Single replacements in a minibinder against a Burkholderiales protein

The target was a surface-adhesin protein E-like domain-containing protein from Burkholderiales, or possibly one domain of it.

Target sequence: MTFLRPALAALILSTPFLPAQAGWTELGGNEQVTFYADFDGVNKSKDAVAIWTLVDSKKPRTYEGKVFSSVRTQFEFQCAGPKVRERETRFHAGAMAAGELVASYKVEEPAWEPVTGGTVKDALAQELCKPAAAK

Starting minibinder sequence: MEKFLKIDDYSFIIFRLKKEENGEKFMVASVYKIINGIPVLEEEYAVSSEEQFEELLDILKEEFKDVEDWEKVKKKIEDIWDEFWIPIVNSQI

Predicted complex (target, then binder):
């Protein structure tokens, strides 16, 4: 008799815990979208900090005749200010950046814009720009 | 970002991406009528949410109730909104 131990089976495979949580921290949303950021993929330089965000659309949408369900945007923050700019956008056919990359674009020299207080970008800037814990 | 949509021989809409002073972006739909061969701006609508977009669709359906195939026009307007939606949503987070 094959026993599936509840436990073993339960978490095993296909639990929705899949990777989406491994890279994506939920920041908020509404009835149309959910926003995430990838704090594991932060890229710090001397003058700036870059992070990928994800907007997950609750319905499929069309860009240049191609259907997408999620969009990743790389934001770059300048901690003095703080200021923010968008560097790159990637469109994915599936939810949570799954499926085919259907389109992308990059901005060569994006303008810096002030970060508006009380926004998700403000919260990101505060988290990314706080001093690292000692040690 | 700008998109042109011909409605019929007598009207068209231009959709433009605009930005407020606080950095938030929105779509402006400018409805034109052709009168004696001259485009005349009739009305403009600002849209920054899905709810406002549905309101715009209701308004345009009534405005263009005599158009031969509204569902085809509506689909084109929806596709245009989907493209404007990305920069708008990103400007609001």
């Amino acid at each position: 008799m094959t026993f599936l131990r509840p436990a073993l089976a339960a978490l095993i495979l296909s639990t929705p815990f899949l990777p989406a949580q491994a890279g994506w921290t939920e920041l908020g949303g509404n009835e149309q979208v959910t926003f995430y950021a990838d704090f594991d993929g932060v890229n710090k330089s001397k003058d700036a900090v870059a992070i990928w965000t994800l907007v997950d659309s609750k319905k499929p949408r069309t860009y240049e005749g191609k259907v997408f369900s999620s969009v990743r945007t790389q934001f770059e923050f300048q901690c003095a200010g703080p200021k923010v700019r968008e560097r790159e956008t990637r469109f994915h056919a599936g939810a949570m950046a799954a499926g085919e990359l259907v389109a992308s674009y990059k901005v060569e020299e994006p303008a810096w814009e002030p970060v508006t207080g009380g926004t998700v970008k403000d919260a990101l800037a505060q988290e990314l720009c706080k001093p690292a814990a000692a040690k | 970002m700008e998109k042109f949509l011909k409605i019929d021989d007598y009207s068209f809409i231009i959709f433009r991406l605009k930005k407020e002073e606080n950095g938030e972006k929105f779509m402006v739909a400018s409805v034109y009528k052709i009168i004696n061969g001259i485009p005349v701006l009739e009305e403009e609508y600002a849209v920054s949410s899905e709810e406002q977009f549905e309101e715009l669709l209701d308004i345009l359906k009534e405005e263009f109730k005599d158009v031969e195939d509204w569902e085809k026009v509506k689909k084109k307007i929806e596709d245009i909104w989907d493209e404007f939606w990305i920069p708008i949503v990103n400007s609001q987070i």

All structures and effects described here came from a predictive model rather than from measurement, and real binding may differ.

The first candidate carried Asp82→Pro, in the binder's second helix. Relative to the starting design, its predicted affinity was lowered. Aspartate had rested against target Arg61 and Thr62, forming a salt bridge with the arginine and a hydrogen bond to the threonine backbone. Proline lay against target Tyr63 instead, and the binder shifted, parting its Glu50 from target Lys59. Proline has no charge and tends to distort helices, and either property could have contributed. The starting design remained the running best.

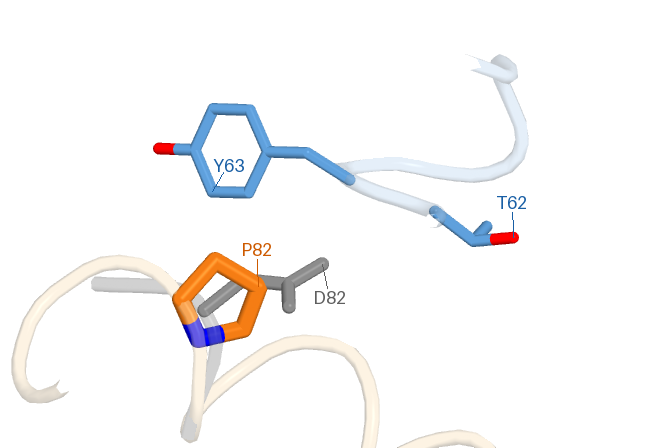
Asp82→Pro near target Thr62 and Tyr63, with the old side chain in gray, the new one in orange and target residues in blue. In every panel, a dashed line is a polar contact in that particular model; the text goes by what most predictions agree on, which may be fewer bonds.

The Glu50→Phe replacement, in the first helix, compromised predicted affinity for the target. Glutamate had touched target Gln32 and formed salt bridges with Lys59 and Arg61. Phenylalanine lay against Gln32, Val33 and Arg61, but the binder moved, and its Trp85 and Val89 lost contact with target Ser57 and Val55, respectively. An aromatic ring was apparently a poor exchange for a negative charge beside these basic residues.

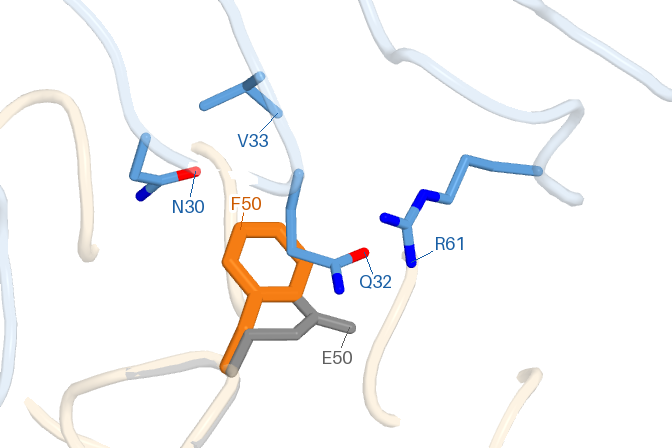
Glu50→Phe with target Asn30, Gln32, Val33 and Arg61.

As a variant of the running best, Ile93→Thr was predicted to be a far weaker binder. Isoleucine, the binder's last residue, had nestled against a hydrophobic patch made of target Phe35, Phe75 and Val120. With threonine the binder could not be placed reliably, so its new contacts were unknown. A smaller side chain bearing a hydroxyl probably covered that patch poorly.

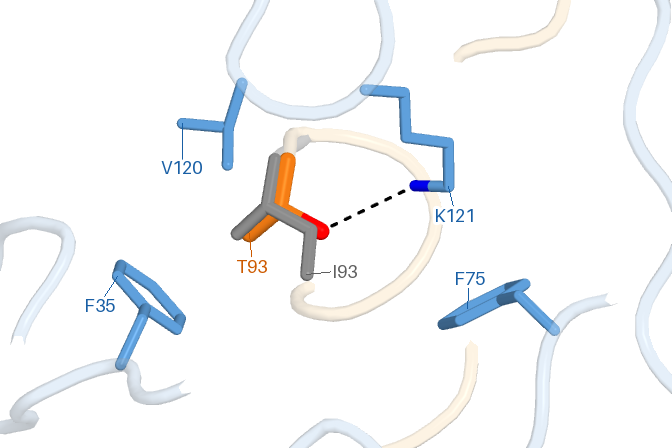
Ile93→Thr with target Phe35, Phe75, Val120 and Lys121.

Relative to the running best, Ile93→Gln made the modelled interaction far weaker. Again no trustworthy arrangement of the complex emerged. Glutamine is longer than threonine, so reach alone seemed an unlikely explanation. Both are polar, which suggested that the target surface around Phe35, Phe75 and Val120 needed a nonpolar partner.

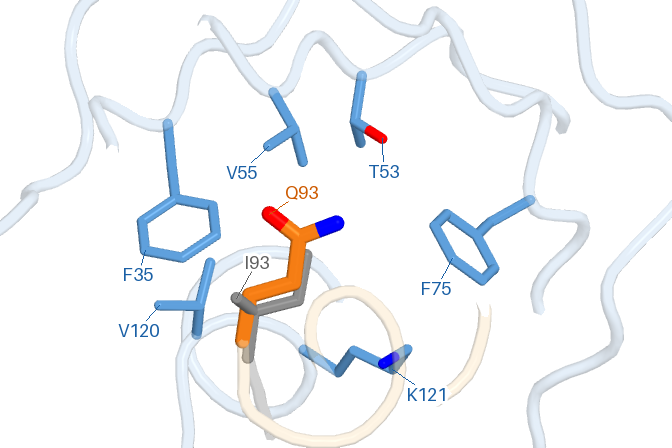
Ile93→Gln among target residues including Phe35, Phe75 and Val120.

The complex with the binder bearing Lys25→Arg was predicted to be tighter than with the running best. Lysine, on the binder's third strand, had made no lasting contact with the target, whereas arginine formed a salt bridge with target Glu86. Its broad guanidinium group pairs well with a carboxylate, and this plausibly outweighed the lost contact between binder Val89 and target Phe35. Arg25 was carried forward in the new running best.

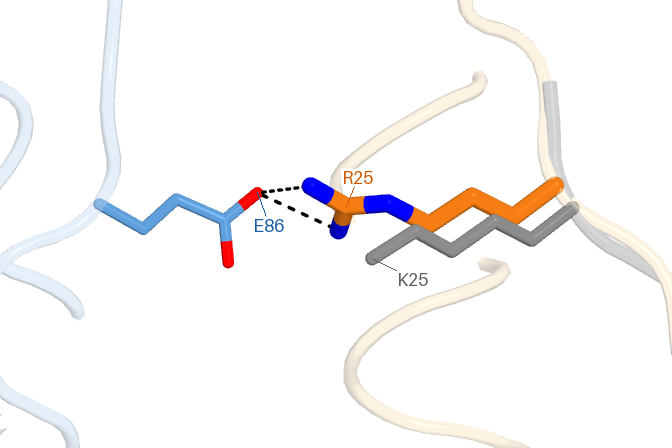
Lys25→Arg with target Glu86.

Under Phe26→Tyr, the computed interface became neither stronger nor weaker. Neither ring at this third-strand position engaged the target consistently, so the added hydroxyl presumably had little to act on across the interface. Phe26 was kept.

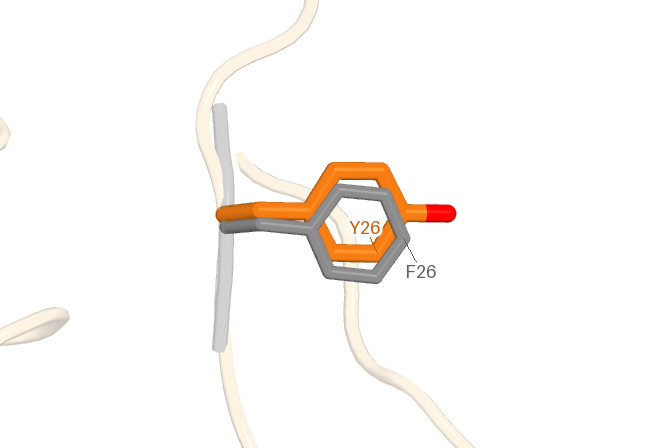
Phe26→Tyr, with no target residue near enough to draw.

The next candidate carried Ser91→Glu, in the second helix. Relative to the running best, its predicted affinity was lowered. Serine had only grazed target Lys121. Glutamate formed a salt bridge with that lysine but also came close to the negatively charged target Glu86. Elsewhere, binder Asn22 lost its hydrogen bond to target Thr116, and binder Asn90 its packing against target Thr73. Repulsion between the carboxylates may have cost more than the new bridge supplied.

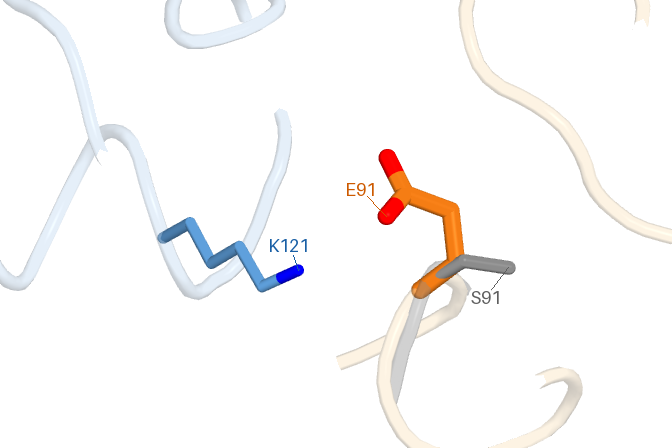
Ser91→Glu with target Lys121.

The Glu83→Phe replacement, also in the second helix, reduced the expected affinity. Glutamate had leaned on target Tyr63 and hydrogen-bonded to the backbone of target Glu64. Phenylalanine kept the tyrosine contact, but its side chain has no polar atom to accept such a bond. The missing backbone interaction was the likeliest cause of the decline.

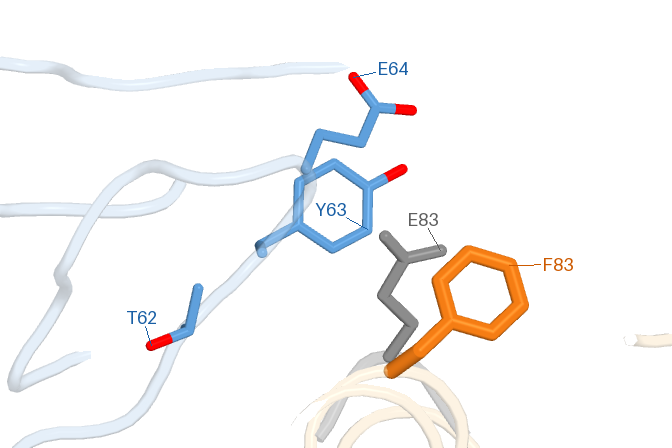
Glu83→Phe with target Thr62, Tyr63 and Glu64.

As a variant of the running best, Trp81→Glu was predicted to be about as effective a binder. Tryptophan, in the second helix, had merely brushed target Arg61, while glutamate formed a salt bridge with it. Meanwhile binder Ile86 traded target Phe68 for Val55, and binder Ile93 drew away from target Phe75. These changes may have cancelled out, or another acid may have added little at an arginine already paired with binder Glu50 and Asp82. The replacement was not retained.

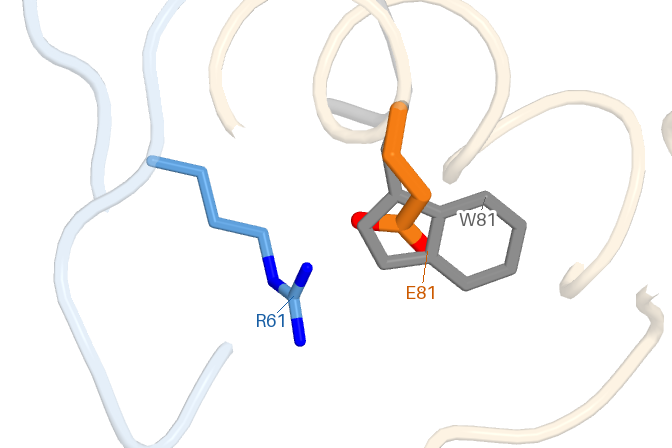
Trp81→Glu with target Arg61.

Relative to the running best, Asp82→Glu made the predicted interaction far weaker. The salt bridge with target Arg61 survived, but the close fit against Arg61 and Thr62 and the bond to the Thr62 backbone did not. Binder Glu50, Glu83 and Trp85 also lost their respective contacts with target Lys59, Glu64 and Val55, although binder Val89 gained some packing. The extra methylene seemed to upset a network that depended on side-chain length as well as charge.

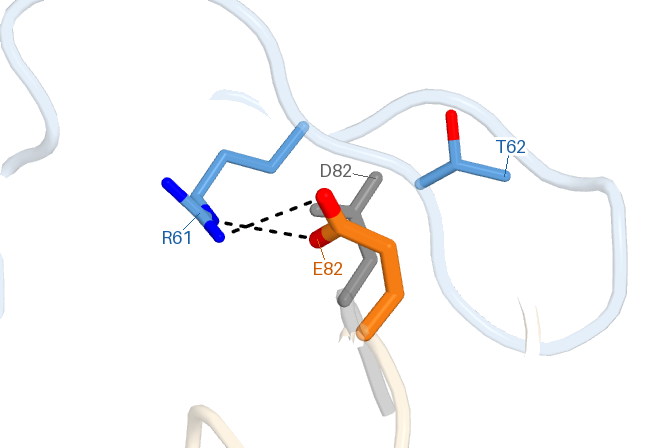
Asp82→Glu with target Arg61 and Thr62.

The complex with the binder bearing Glu83→Gly was expected to be looser than with the running best. Glycine only skimmed target Thr62 and Tyr63 and made no bond to the Glu64 backbone, and binder Trp85 lost touch with target Ser57. Glycine can also destabilize a helix, but the loss it shared with phenylalanine pointed again to the hydrogen bond.

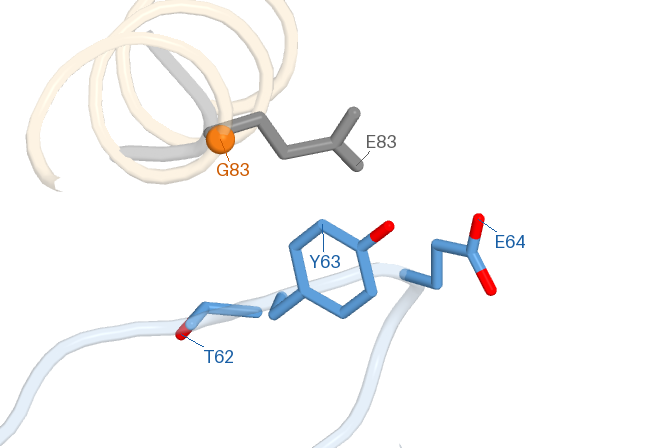
Glu83→Gly with target Thr62, Tyr63 and Glu64.

Under Ile86→Thr, the modelled interface became far weaker. Isoleucine had extended from the second helix into a hydrophobic cluster of target Phe68, Val71 and Phe91. The candidate's position on the target was too uncertain for contacts to be read. Threonine is branched like isoleucine but smaller and polar, so it probably filled less of the site while putting a hydroxyl in oily surroundings.

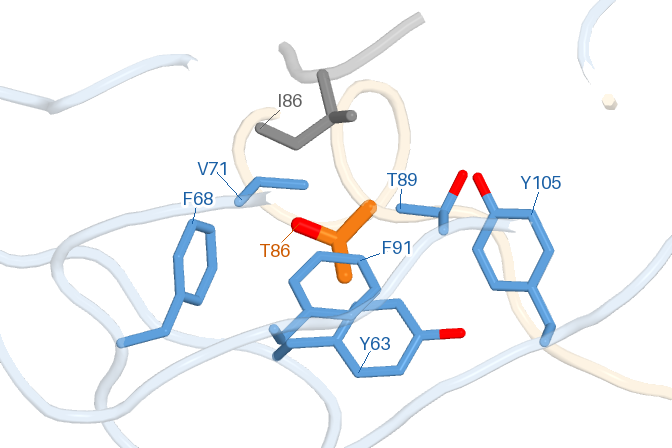
Ile86→Thr laid onto the earlier design's pose, among target residues including Phe68, Val71 and Phe91.

Another candidate carried Asn90→Asp, in the second helix. Relative to the running best, its predicted affinity was greatly lowered. Asparagine had sat against target Thr73 and Phe75, with a hydrogen bond to Thr73 and a backbone hydrogen bond to target Lys121. Aspartate gave no dependable model of the complex. It has nearly the same shape, so the trouble may have been losing the amide's hydrogen-bond donor or bringing a negative charge near target Glu86.

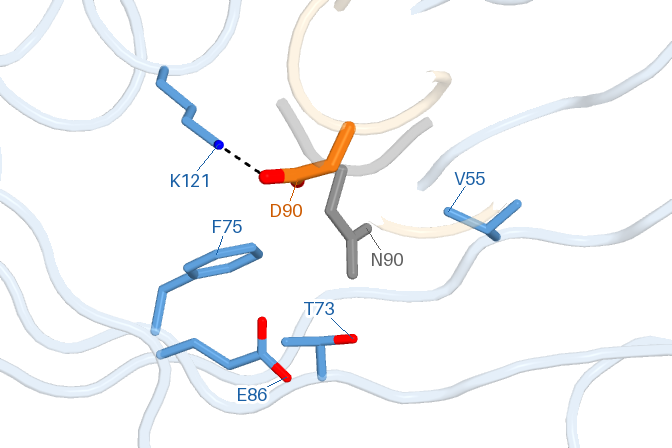
Asn90→Asp with target Val55, Thr73, Phe75, Glu86 and Lys121.

The Arg25→Thr replacement compromised computed affinity for the target. The short threonine found no regular partner, and the salt bridge with target Glu86 disappeared. So did the bond from binder Asn22 to target Thr116 and the packing of binder Asn90 against target Thr73. Of the residues tried here, only arginine held Glu86, which supported that bridge as the source of its advantage.

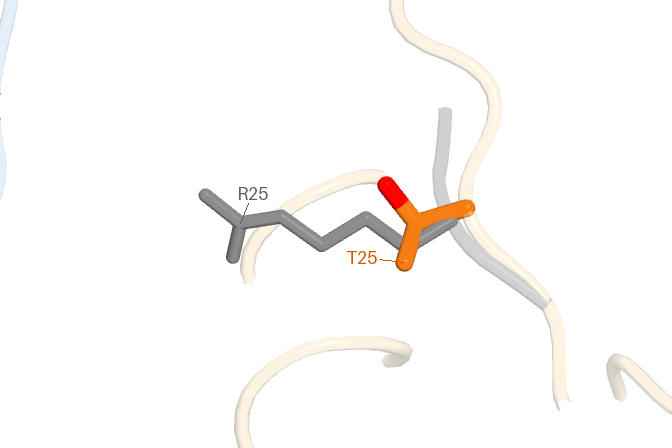
Arg25→Thr, with no target residue near enough to draw.

As a variant of the running best, Asp82→Ser was predicted to be a far weaker binder. Serine kept the bond to the backbone of target Thr62 and touched Tyr63, but gave up the salt bridge with Arg61. A new bridge from binder Arg25 to target Glu113 did not compensate. Like proline and glutamate, serine also cost binder Glu50 and Glu83 their links to target Lys59 and Glu64. Aspartate's combination of charge and short reach appeared to hold this region in register, though the contacts did not explain why proline had cost less.

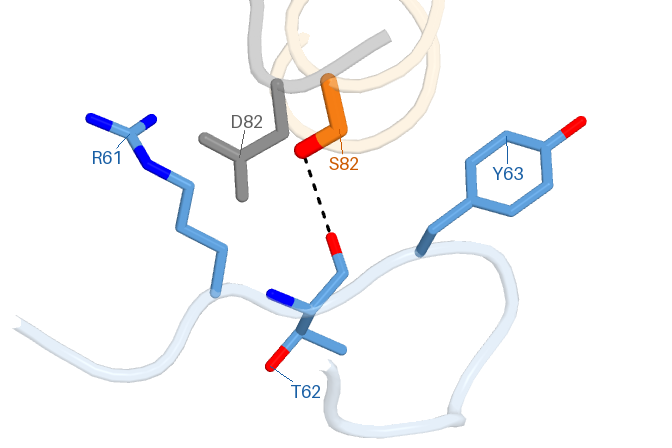
Asp82→Ser with target Arg61, Thr62 and Tyr63.

Relative to the running best, Val73→Thr in the binder's second helix made the predicted interaction neither stronger nor weaker. Neither residue had a persistent contact with the target. Swapping a methyl for a hydroxyl seemed tolerable outside the interface, but it offered no clear gain and valine stayed.

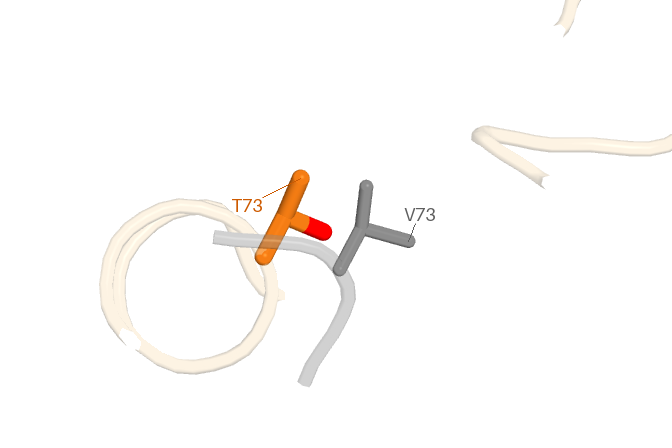
Val73→Thr, with no target residue near enough to draw.

The complex with the binder bearing Asn90→Arg was modelled as looser than with the running best. Arginine kept the bonds to target Thr73 and Lys121, added hydrogen bonds to target Thr89 and Tyr105, and formed a salt bridge with target Glu86. However, neither it nor binder Ile93 now lay against target Phe75, and binder Val89 moved from target Val55 to Val33. The bulky, charged side chain may have disturbed packing that was worth more than its new polar contacts.

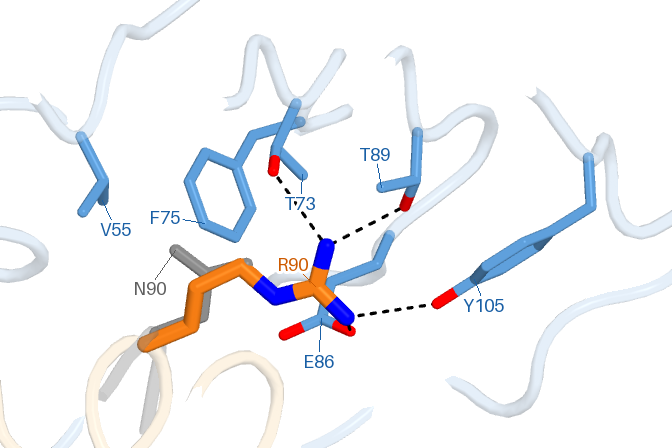
Asn90→Arg among target residues including Thr73, Phe75, Glu86 and Tyr105.

Under Pro87→Lys, the predicted interface became stronger. Proline had made no sustained contact with the target, whereas lysine hydrogen-bonded to target Tyr105. Binder Ile86 exchanged target Phe68 for Val55 and binder Ile93 left target Phe75, as had happened without net effect under Trp81→Glu. The gain could have come from the new bond, from removing a proline within the second helix, or both. Lys87 joined Arg25 in the running best.

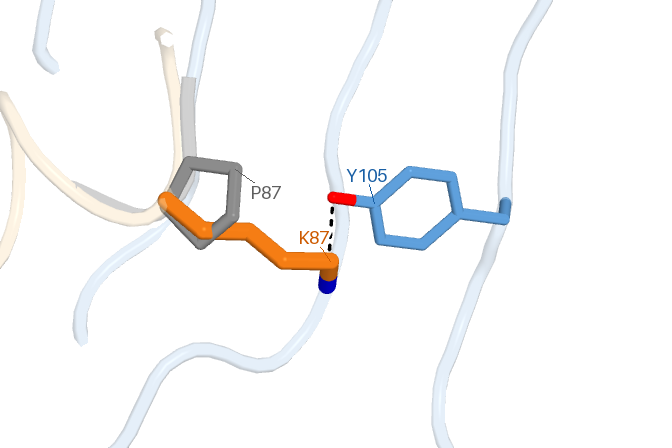
Pro87→Lys with target Tyr105.

The next candidate carried Asn22→His, in a binder loop. Relative to the running best, its predicted affinity was neither raised nor lowered. Asparagine had made a backbone hydrogen bond to target Thr116, which histidine scarcely reached. That bond therefore seemed to contribute little, and Asn22 was left in place.

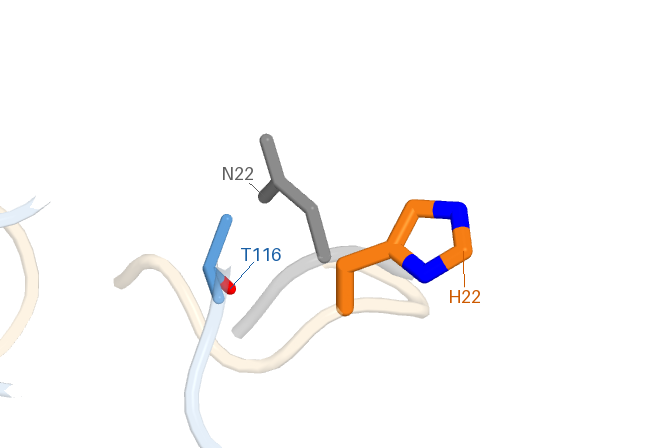
Asn22→His with target Thr116.

The best design overall combined Lys25→Arg and Pro87→Lys. It was predicted to bind far better than the starting design, and its interface was modelled with confidence.

Final sequence: MEKFLKIDDYSFIIFRLKKEENGERFMVASVYKIINGIPVLEEEYAVSSEEQFEELLDILKEEFKDVEDWEKVKKKIEDIWDEFWIKIVNSQI

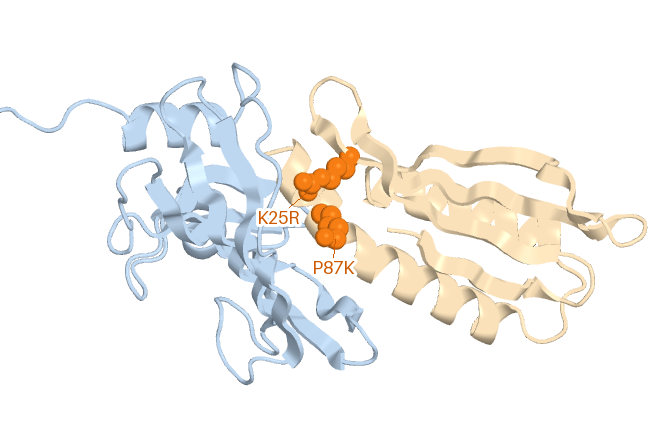
The whole final complex, with the target in pale blue, the binder in pale orange and the side chains that differ from the start as orange spheres.

Taken together, the predictions favored a binder whose second helix and tail laid nonpolar side chains across the target's hydrophobic face. Isoleucine suited binder position 86, against target Val71 and Phe91, and position 93, against target Phe35 and Val120. Polar replacements at either were very costly. Binder Trp85 and Val89 shared this face but were never varied. At binder position 90, a compact, neutral asparagine was preferred to either aspartate or arginine.

Around that core, the predictions favored precisely placed acids: binder Glu50 facing target Lys59 and Arg61, binder Asp82 joining target Arg61 and the Thr62 backbone, and binder Glu83 reaching the backbone of target Glu64. They also favored long basic side chains, with binder Arg25 meeting target Glu86 and binder Lys87 meeting target Tyr105. They argued against exchanging those acids for uncharged residues, lengthening Asp82, or bringing negative charge near target Glu86, and they gave little reward to new polar contacts that came with repulsion or, as with Arg90, displaced a well-fitted side chain.